Tuning a nanobody against a DUF1883 protein

The target was a DUF1883 domain-containing protein from Pseudomonadota: MKFLHTREHLEEGDVVVVQCSHQCNVRLTTDTNFSRFKQGGRHEYFGGFYKMLPARIAAPSTGYWNITIDIGGGSATITHSINIIRNS

The starting nanobody, numbered sequentially rather than by an antibody scheme, was: QVQLQESGGGLVQPGSSLRLSCAASGFNFNVYAMHWVRQAPGKGPEWVSSISGFGDQINYATSVKGRFSISRDNPSKTLYLQMNSLRPEDSAVYYCARARGGYYGPGGGGFEYRGQGTQVTVSS

A model of the two together, with the target as the first chain:
Amino acid sequence: MKFLHTREHLEEGDVVVVQCSHQCNVRLTTDTNFSRFKQGGRHEYFGGFYKMLPARIAAPSTGYWNITIDIGGGSATITHSINIIRNS
Amino acid sequence: QVQLQESGGGLVQPGSSLRLSCAASGFNFNVYAMHWVRQAPGKGPEWVSSISGFGDQINYATSVKGRFSISRDNPSKTLYLQMNSLRPEDSAVYYCARARGGYYGPGGGGFEYRGQGTQVTVSS
Repeated sequence: MKFLHTREHLEEGDVVVVQCSHQCNVRLTTDTNFSRFKQGGRHEYFGGFYKMLPARIAAPSTGYWNITIDIGGGSATITHSINIIRNS
Repeated sequence: QVQLQESGGGLVQPGSSLRLSCAASGFNFNVYAMHWVRQAPGKGPEWVSSISGFGDQINYATSVKGRFSISRDNPSKTLYLQMNSLRPEDSAVYYCARARGGYYGPGGGGFEYRGQGTQVTVSS
């Protein structure tokens, strides 16, 4: 499945803000769960499908997080931005 | 440990309103999407509504849209469901739920935690 991805160090209190041209899935995953996501397996994540943008997701804990954006397997061209509001 | 406790149910007449509350403890409430799920006797669980951690993404099942309103108060770690224009088919035990991994939206992959529920009975 095609998806957009960036890996960022987040601290508790940071907020991930995702703008997207389409309603989309936005997920935050640990490295372990990102590997499961890439393999098409069951995985845990924060976020989900966002009907209203921007999507805002609070960092669940301090550490590295994988931010992914997808539209569920379509081929549409999407535009996006990811912005991180640090320390609230 | 994760705890969820629902309250506010009761026996009411059709057309009445009720407000359900869910007190959460034992986890970082504001990072999780929360859900209301209901279960009538002899039926499987029915998803009712979801709200994102920030409260800015809200979804409703078609059967309740326009009548029910979900909200949350993150400082008090409390989830709410305002139920207006109640119908007999709304009768059920209502549960608040935290989805595995903080799911947002309908039909998540099962609910990891839910409370004991609060009974809502709508009858004439």

Every structure and outcome here was computed rather than measured, with each effect judged by comparing predicted interfaces.

The first step changed the binder's glycine 102 to threonine in CDR3, where the glycine only grazed the target's Tyr45, Phe46 and Gly47. The replacement was predicted to be unfavorable for binding and was dropped. The variant had no reliable pose, so a lack of room for threonine was only a possibility.

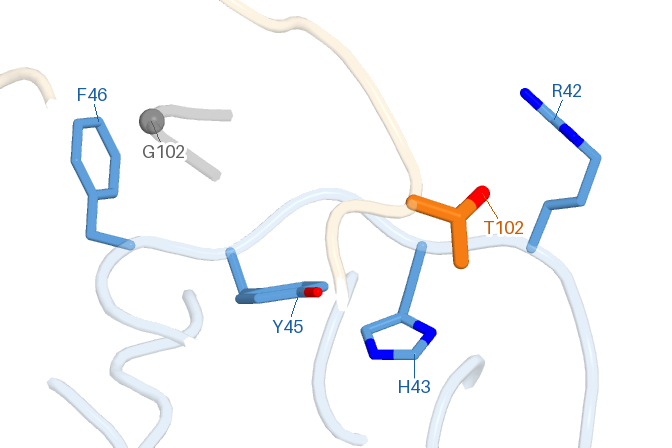
Glycine 102 to threonine, laid onto the earlier pose near target Arg42, His43, Tyr45 and Phe46, with the old residue gray, the new one orange and the target's residues blue. Each close-up shows one of several predicted models, with close polar atoms joined by dashes; only those that persist from model to model count as bonds in the text.

Next came aspartate 56 to phenylalanine in CDR2. The aspartate formed a salt bridge with the target's Arg56. The computed verdict was a large loss. No convincing complex emerged, plausibly because an uncharged ring could not replace the charge pairing.

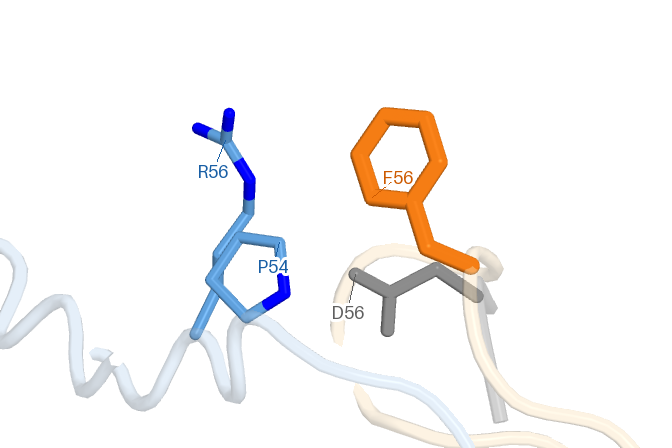
Aspartate 56 to phenylalanine, beside target Pro54 and Arg56.

In CDR3, tyrosine 104 to histidine replaced a residue that rested against the target's Phe49 and shared a backbone hydrogen bond with its Gly47. This variant was predicted to be a stronger binder than the starting design and became the best design so far. His104 kept the backbone bond, added hydrogen bonds to the target backbone at Gly47 and Phe49, and nestled against Gly47, Gly48 and Tyr50. A smaller ring with polar nitrogens probably suited this exposed backbone. The binder's Ile58 also gained a backbone hydrogen bond to target Lys51.

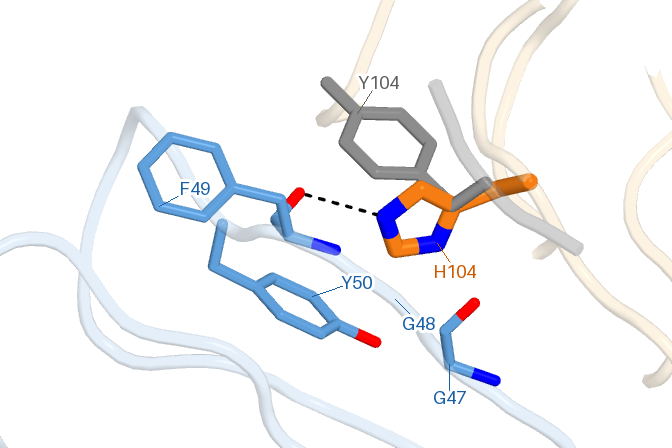
Tyrosine 104 to histidine, with target Gly47, Gly48, Phe49 and Tyr50.

With His104 in place, the next step tried tyrosine 32 to alanine in CDR1, where the ring leaned on the target's Phe46. It produced much weaker predicted binding. The variant could not be placed with confidence, suggesting that a methyl group was no substitute for the aromatic contact.

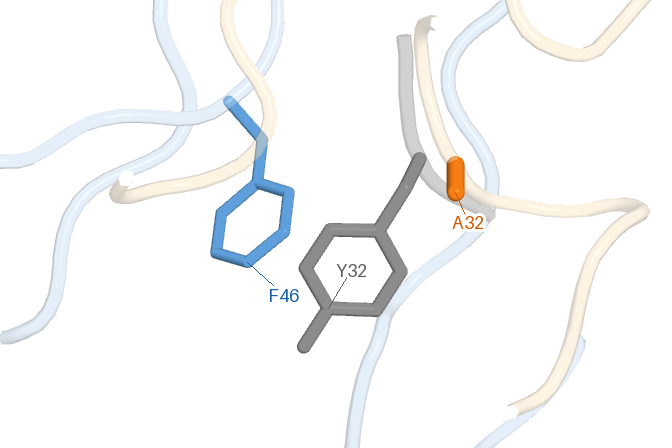
Tyrosine 32 to alanine, next to target Phe46.

Glycine 101 to proline altered a CDR3 residue whose backbone hydrogen-bonded to that of target Phe46. Modelled binding came out about equal to the best design so far, and glycine stayed. Proline, which has no backbone NH, traded that bond for packing against Phe46. Contacts elsewhere came and went, and the changes may have cancelled out.

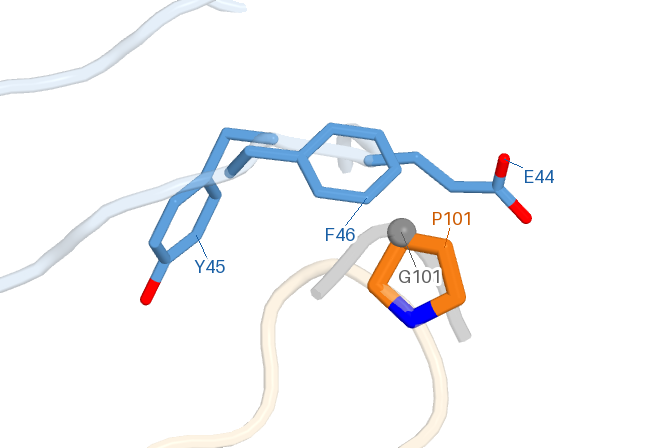
Glycine 101 to proline, near target Glu44, Tyr45 and Phe46.

One step paired asparagine 59 to isoleucine in CDR2 with glycine 101 to glutamate. The asparagine hydrogen-bonded to target Lys51, and the glycine to the backbone of target Phe46. The pair was predicted to be strongly destabilizing for binding. Without a trustworthy pose or separate tests, neither replacement could be singled out.

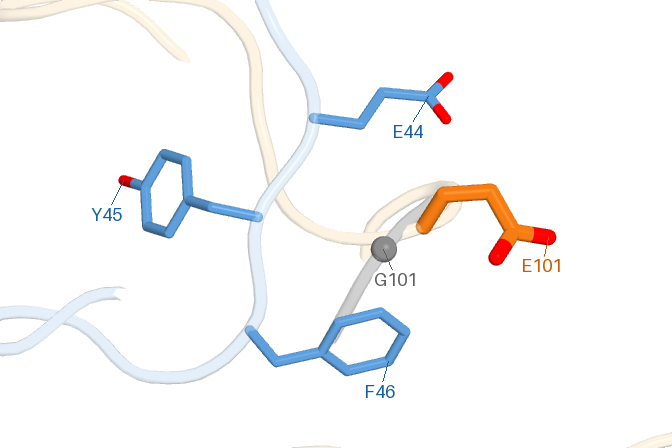
Glycine 101 to glutamate, near target Glu44, Tyr45 and Phe46.

Another pair combined glutamine 57 to phenylalanine in CDR2 with glycine 101 to tyrosine. The glutamine touched the target's Tyr50 and hydrogen-bonded to its backbone at Lys51 and Met52, while the glycine bonded to its Phe46. The combination was computed to be highly unfavorable for binding. No dependable pose was found, and either bulky ring might have been responsible.

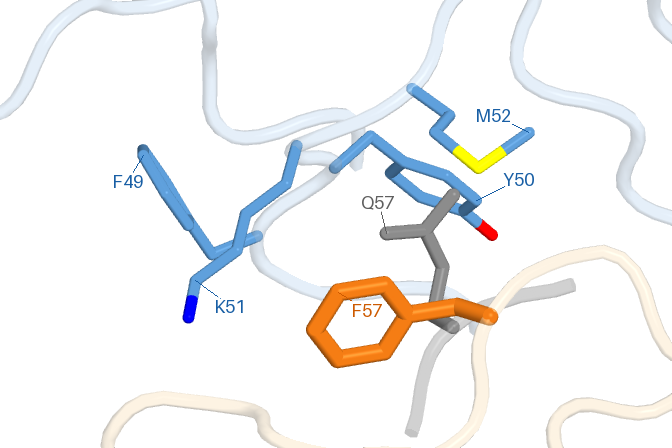
Glutamine 57 to phenylalanine, with target Phe49, Tyr50, Lys51 and Met52.

Glutamine 57 to methionine then changed the same residue alone, again starting from its contacts with target Tyr50, Lys51 and Met52. The prediction was a loss, so glutamine remained. Methionine lay against Tyr50 and Lys51 but made neither hydrogen bond, and the binder's Ile58 and His104 each lost a backbone bond. Packing alone seemed insufficient here.

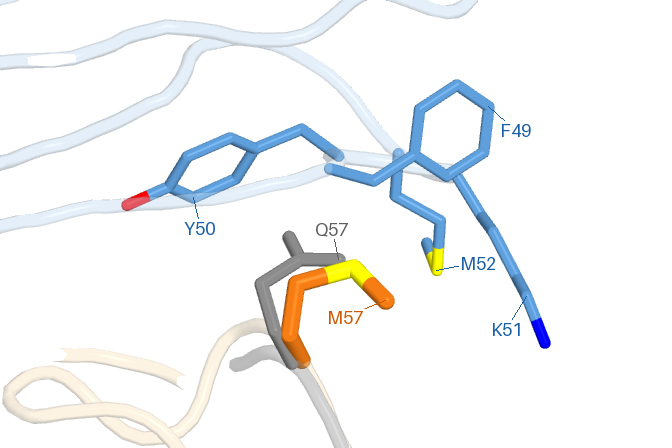
Glutamine 57 to methionine, with target Phe49, Tyr50, Lys51 and Met52.

Histidine 104 to glycine revisited the CDR3 residue that lay along the target from Gly47 to Tyr50. The variant was modelled as a far weaker binder than the best design so far. Glycine merely brushed Gly47, and the binder's Tyr103 shifted from target Tyr45 to Gly47. The histidine ring apparently both gripped the target and helped position the loop.

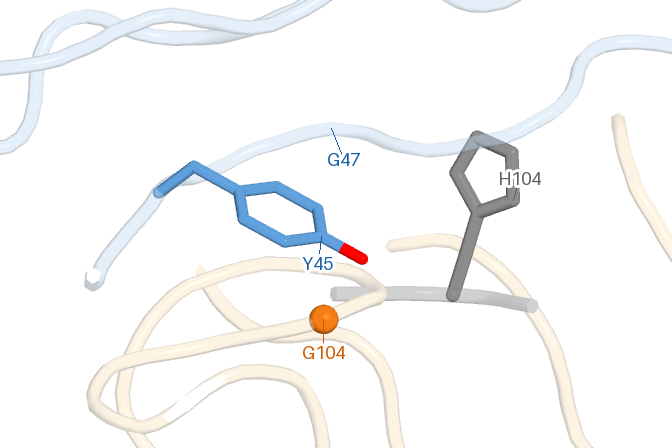
Histidine 104 to glycine, with the old binder laid onto the new pose near target Tyr45 and Gly47.

Also in CDR3, arginine 100 to glutamate replaced a side chain that formed a salt bridge with target Glu44. The result was much weaker computed binding. The new glutamate sat close to Glu44, probably turning attraction into repulsion, and the binder's Tyr103 lost its backbone bond to target Tyr45.

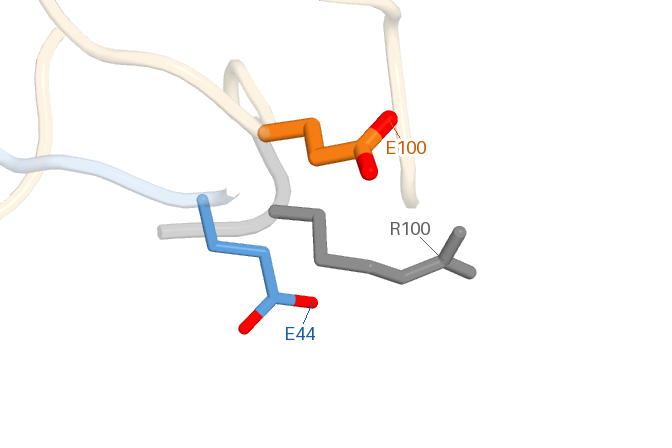
Arginine 100 to glutamate, beside target Glu44.

The next step joined aspartate 56 to serine with tyrosine 103 to tryptophan. The aspartate paired with target Arg56, while the CDR3 tyrosine met target Tyr45 through packing and a backbone hydrogen bond. Predicted binding came out far weaker than for the best design so far. There was no reliable pose to inspect. Losing the salt bridge was a plausible cause, but the larger ring could also have contributed.

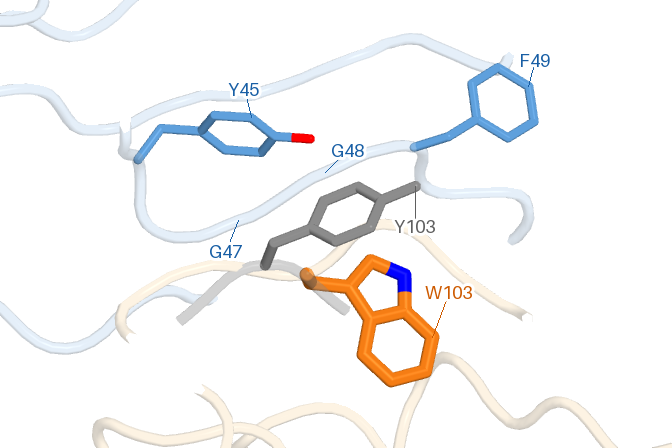
Tyrosine 103 to tryptophan, with target Tyr45, Gly47, Gly48 and Phe49.

Glutamine 57 to glutamate came together with phenylalanine 111 to isoleucine in CDR3. The glutamine still contacted target Tyr50, Lys51 and Met52, whereas the phenylalanine had no consistent partner on the target. The pair was predicted to stabilize binding, and both were carried forward. Glu57 lost the Met52 bond but kept the Tyr50 contact and the Lys51 backbone bond, adding a salt bridge to Lys51. The binder's Phe54 and Asp56 gained hydrogen bonds to target Arg56. Ile111 made no lasting contact either, so the new charge pair was a plausible explanation, though neither replacement was tested alone.

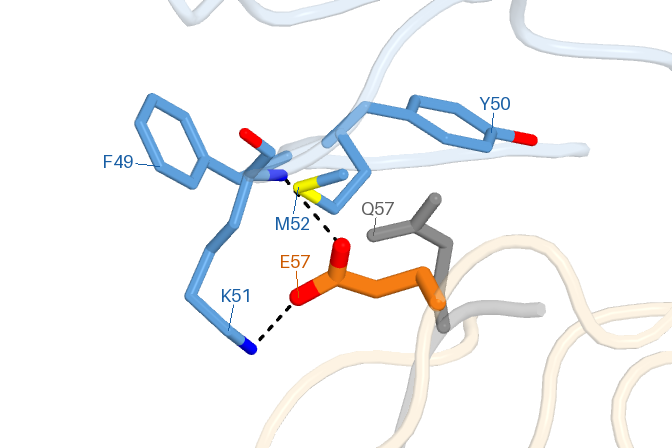
Glutamine 57 to glutamate, with target Phe49, Tyr50, Lys51 and Met52.

On this background, glycine 101 to proline was tried again. The glycine now only skimmed target Tyr45 and Phe46. The replacement was predicted to be favorable for binding and joined the best design so far. Proline pressed against Phe46, and the binder's Asp56 reached target Ala55, although its Arg100, Tyr103 and His104 each gave up a contact. Proline may have helped this time because glycine no longer had a backbone bond to sacrifice.

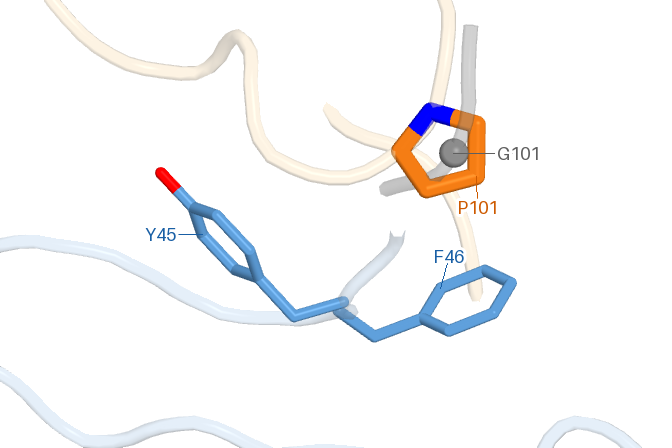
Glycine 101 to proline, beside target Tyr45 and Phe46.

Valine 31 to threonine in CDR1 was then combined with proline 101 to glycine. Both old residues touched target Phe46, and the valine also met target Pro60. The computed verdict was a large loss. Threonine kept the valine's partners, and glycine regained its backbone bond with Phe46. Undoing the proline probably cost something, and a hydroxyl among nonpolar neighbors may have added to it.

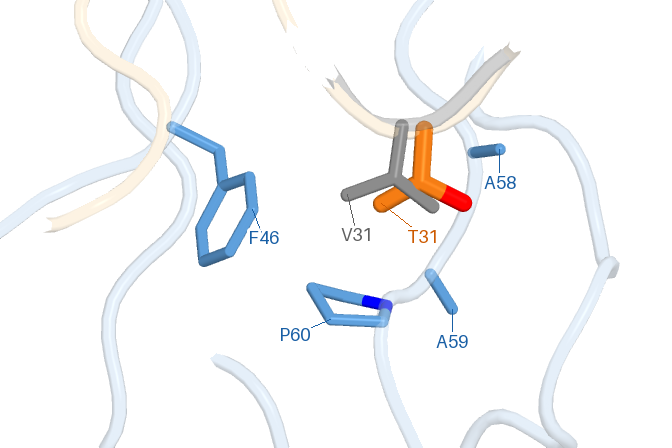
Valine 31 to threonine, with target Phe46, Ala58, Ala59 and Pro60.

Serine 52 to tryptophan changed a CDR2 residue in only glancing contact with target Tyr50. The variant was expected to bind far more weakly than the best design so far. Tryptophan reached target Gly47, Gly48 and Tyr50, but the binder's Asp56 lost its packing against target Ala55 and Arg56 and its bond to the Arg56 backbone. The large ring may have disturbed more valuable contacts than it made.

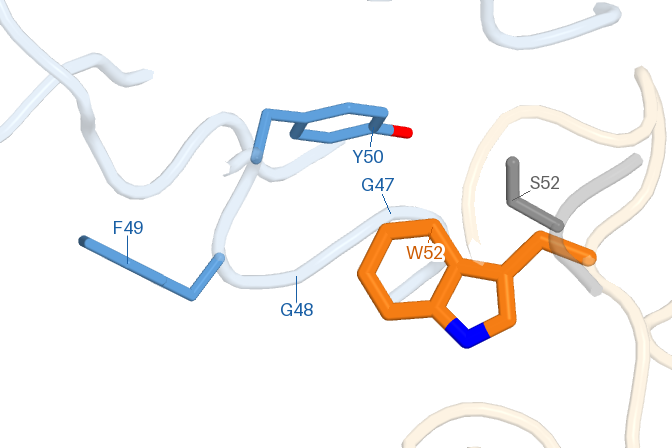
Serine 52 to tryptophan, with target Gly47, Gly48, Phe49 and Tyr50.

Phenylalanine 54 to methionine was paired with aspartate 56 to isoleucine, both in CDR2. The ring covered target Val15, Arg56, Ile57 and Ala58, while the aspartate touched target Tyr50 and Ala55 and held its salt bridge to Arg56. The pair produced much weaker predicted binding and was dropped. No credible pose emerged, and the loss of the ring, the charge or both could have been the cause.

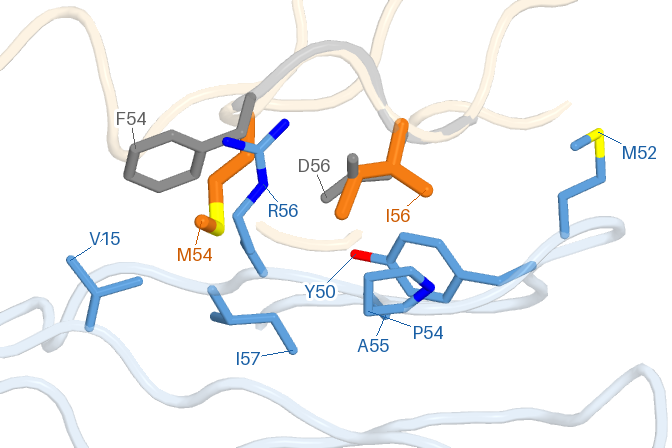
Aspartate 56 to isoleucine and phenylalanine 54 to methionine, laid onto the earlier pose near target Val15, Tyr50, Ala55, Arg56 and Ile57.

The best design overall carried glutamine 57 to glutamate, glycine 101 to proline, tyrosine 104 to histidine and phenylalanine 111 to isoleucine. Its interface was confidently modelled, and it was predicted to bind far better than the start.

Its sequence was: QVQLQESGGGLVQPGSSLRLSCAASGFNFNVYAMHWVRQAPGKGPEWVSSISGFGDEINYATSVKGRFSISRDNPSKTLYLQMNSLRPEDSAVYYCARARPGYHGPGGGGIEYRGQGTQVTVSS

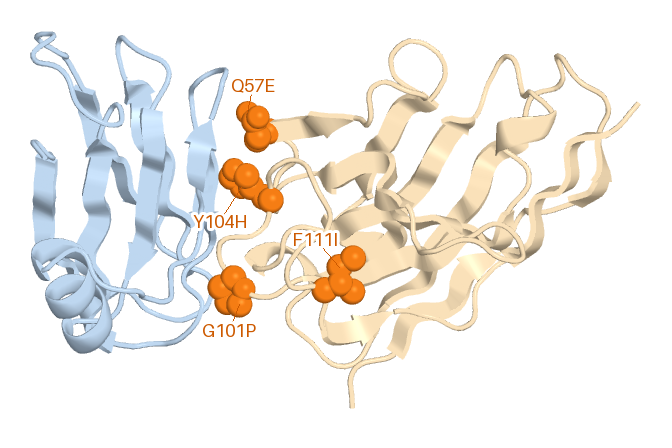
The whole final complex, with the target pale blue, the binder pale orange and the side chains that differ from the start as orange spheres.

Against this target, the predictions favored an acidic CDR2, with the binder's Asp56 facing target Arg56 and its Glu57 facing target Lys51. Beside them, the binder's Phe54 covered a largely nonpolar patch and its Asn59 hydrogen-bonded to Lys51, though neither was tested alone. Target Phe46 was best surrounded by aromatic and nonpolar side chains: the binder's Tyr32, Val31 and, once Glu57 and Ile111 were present, Pro101. The target backbone from Gly47 to Tyr50 suited a compact, hydrogen-bonding histidine at binder position 104.

The predictions disfavored every variant lacking the binder's Asp56, as well as stripping the rings from positions 32 and 104, a nonpolar side chain at 57, a negative charge at 100, threonine at 102 and tryptophan at 52. Matched charges and well-placed, modest side chains fared better than added bulk.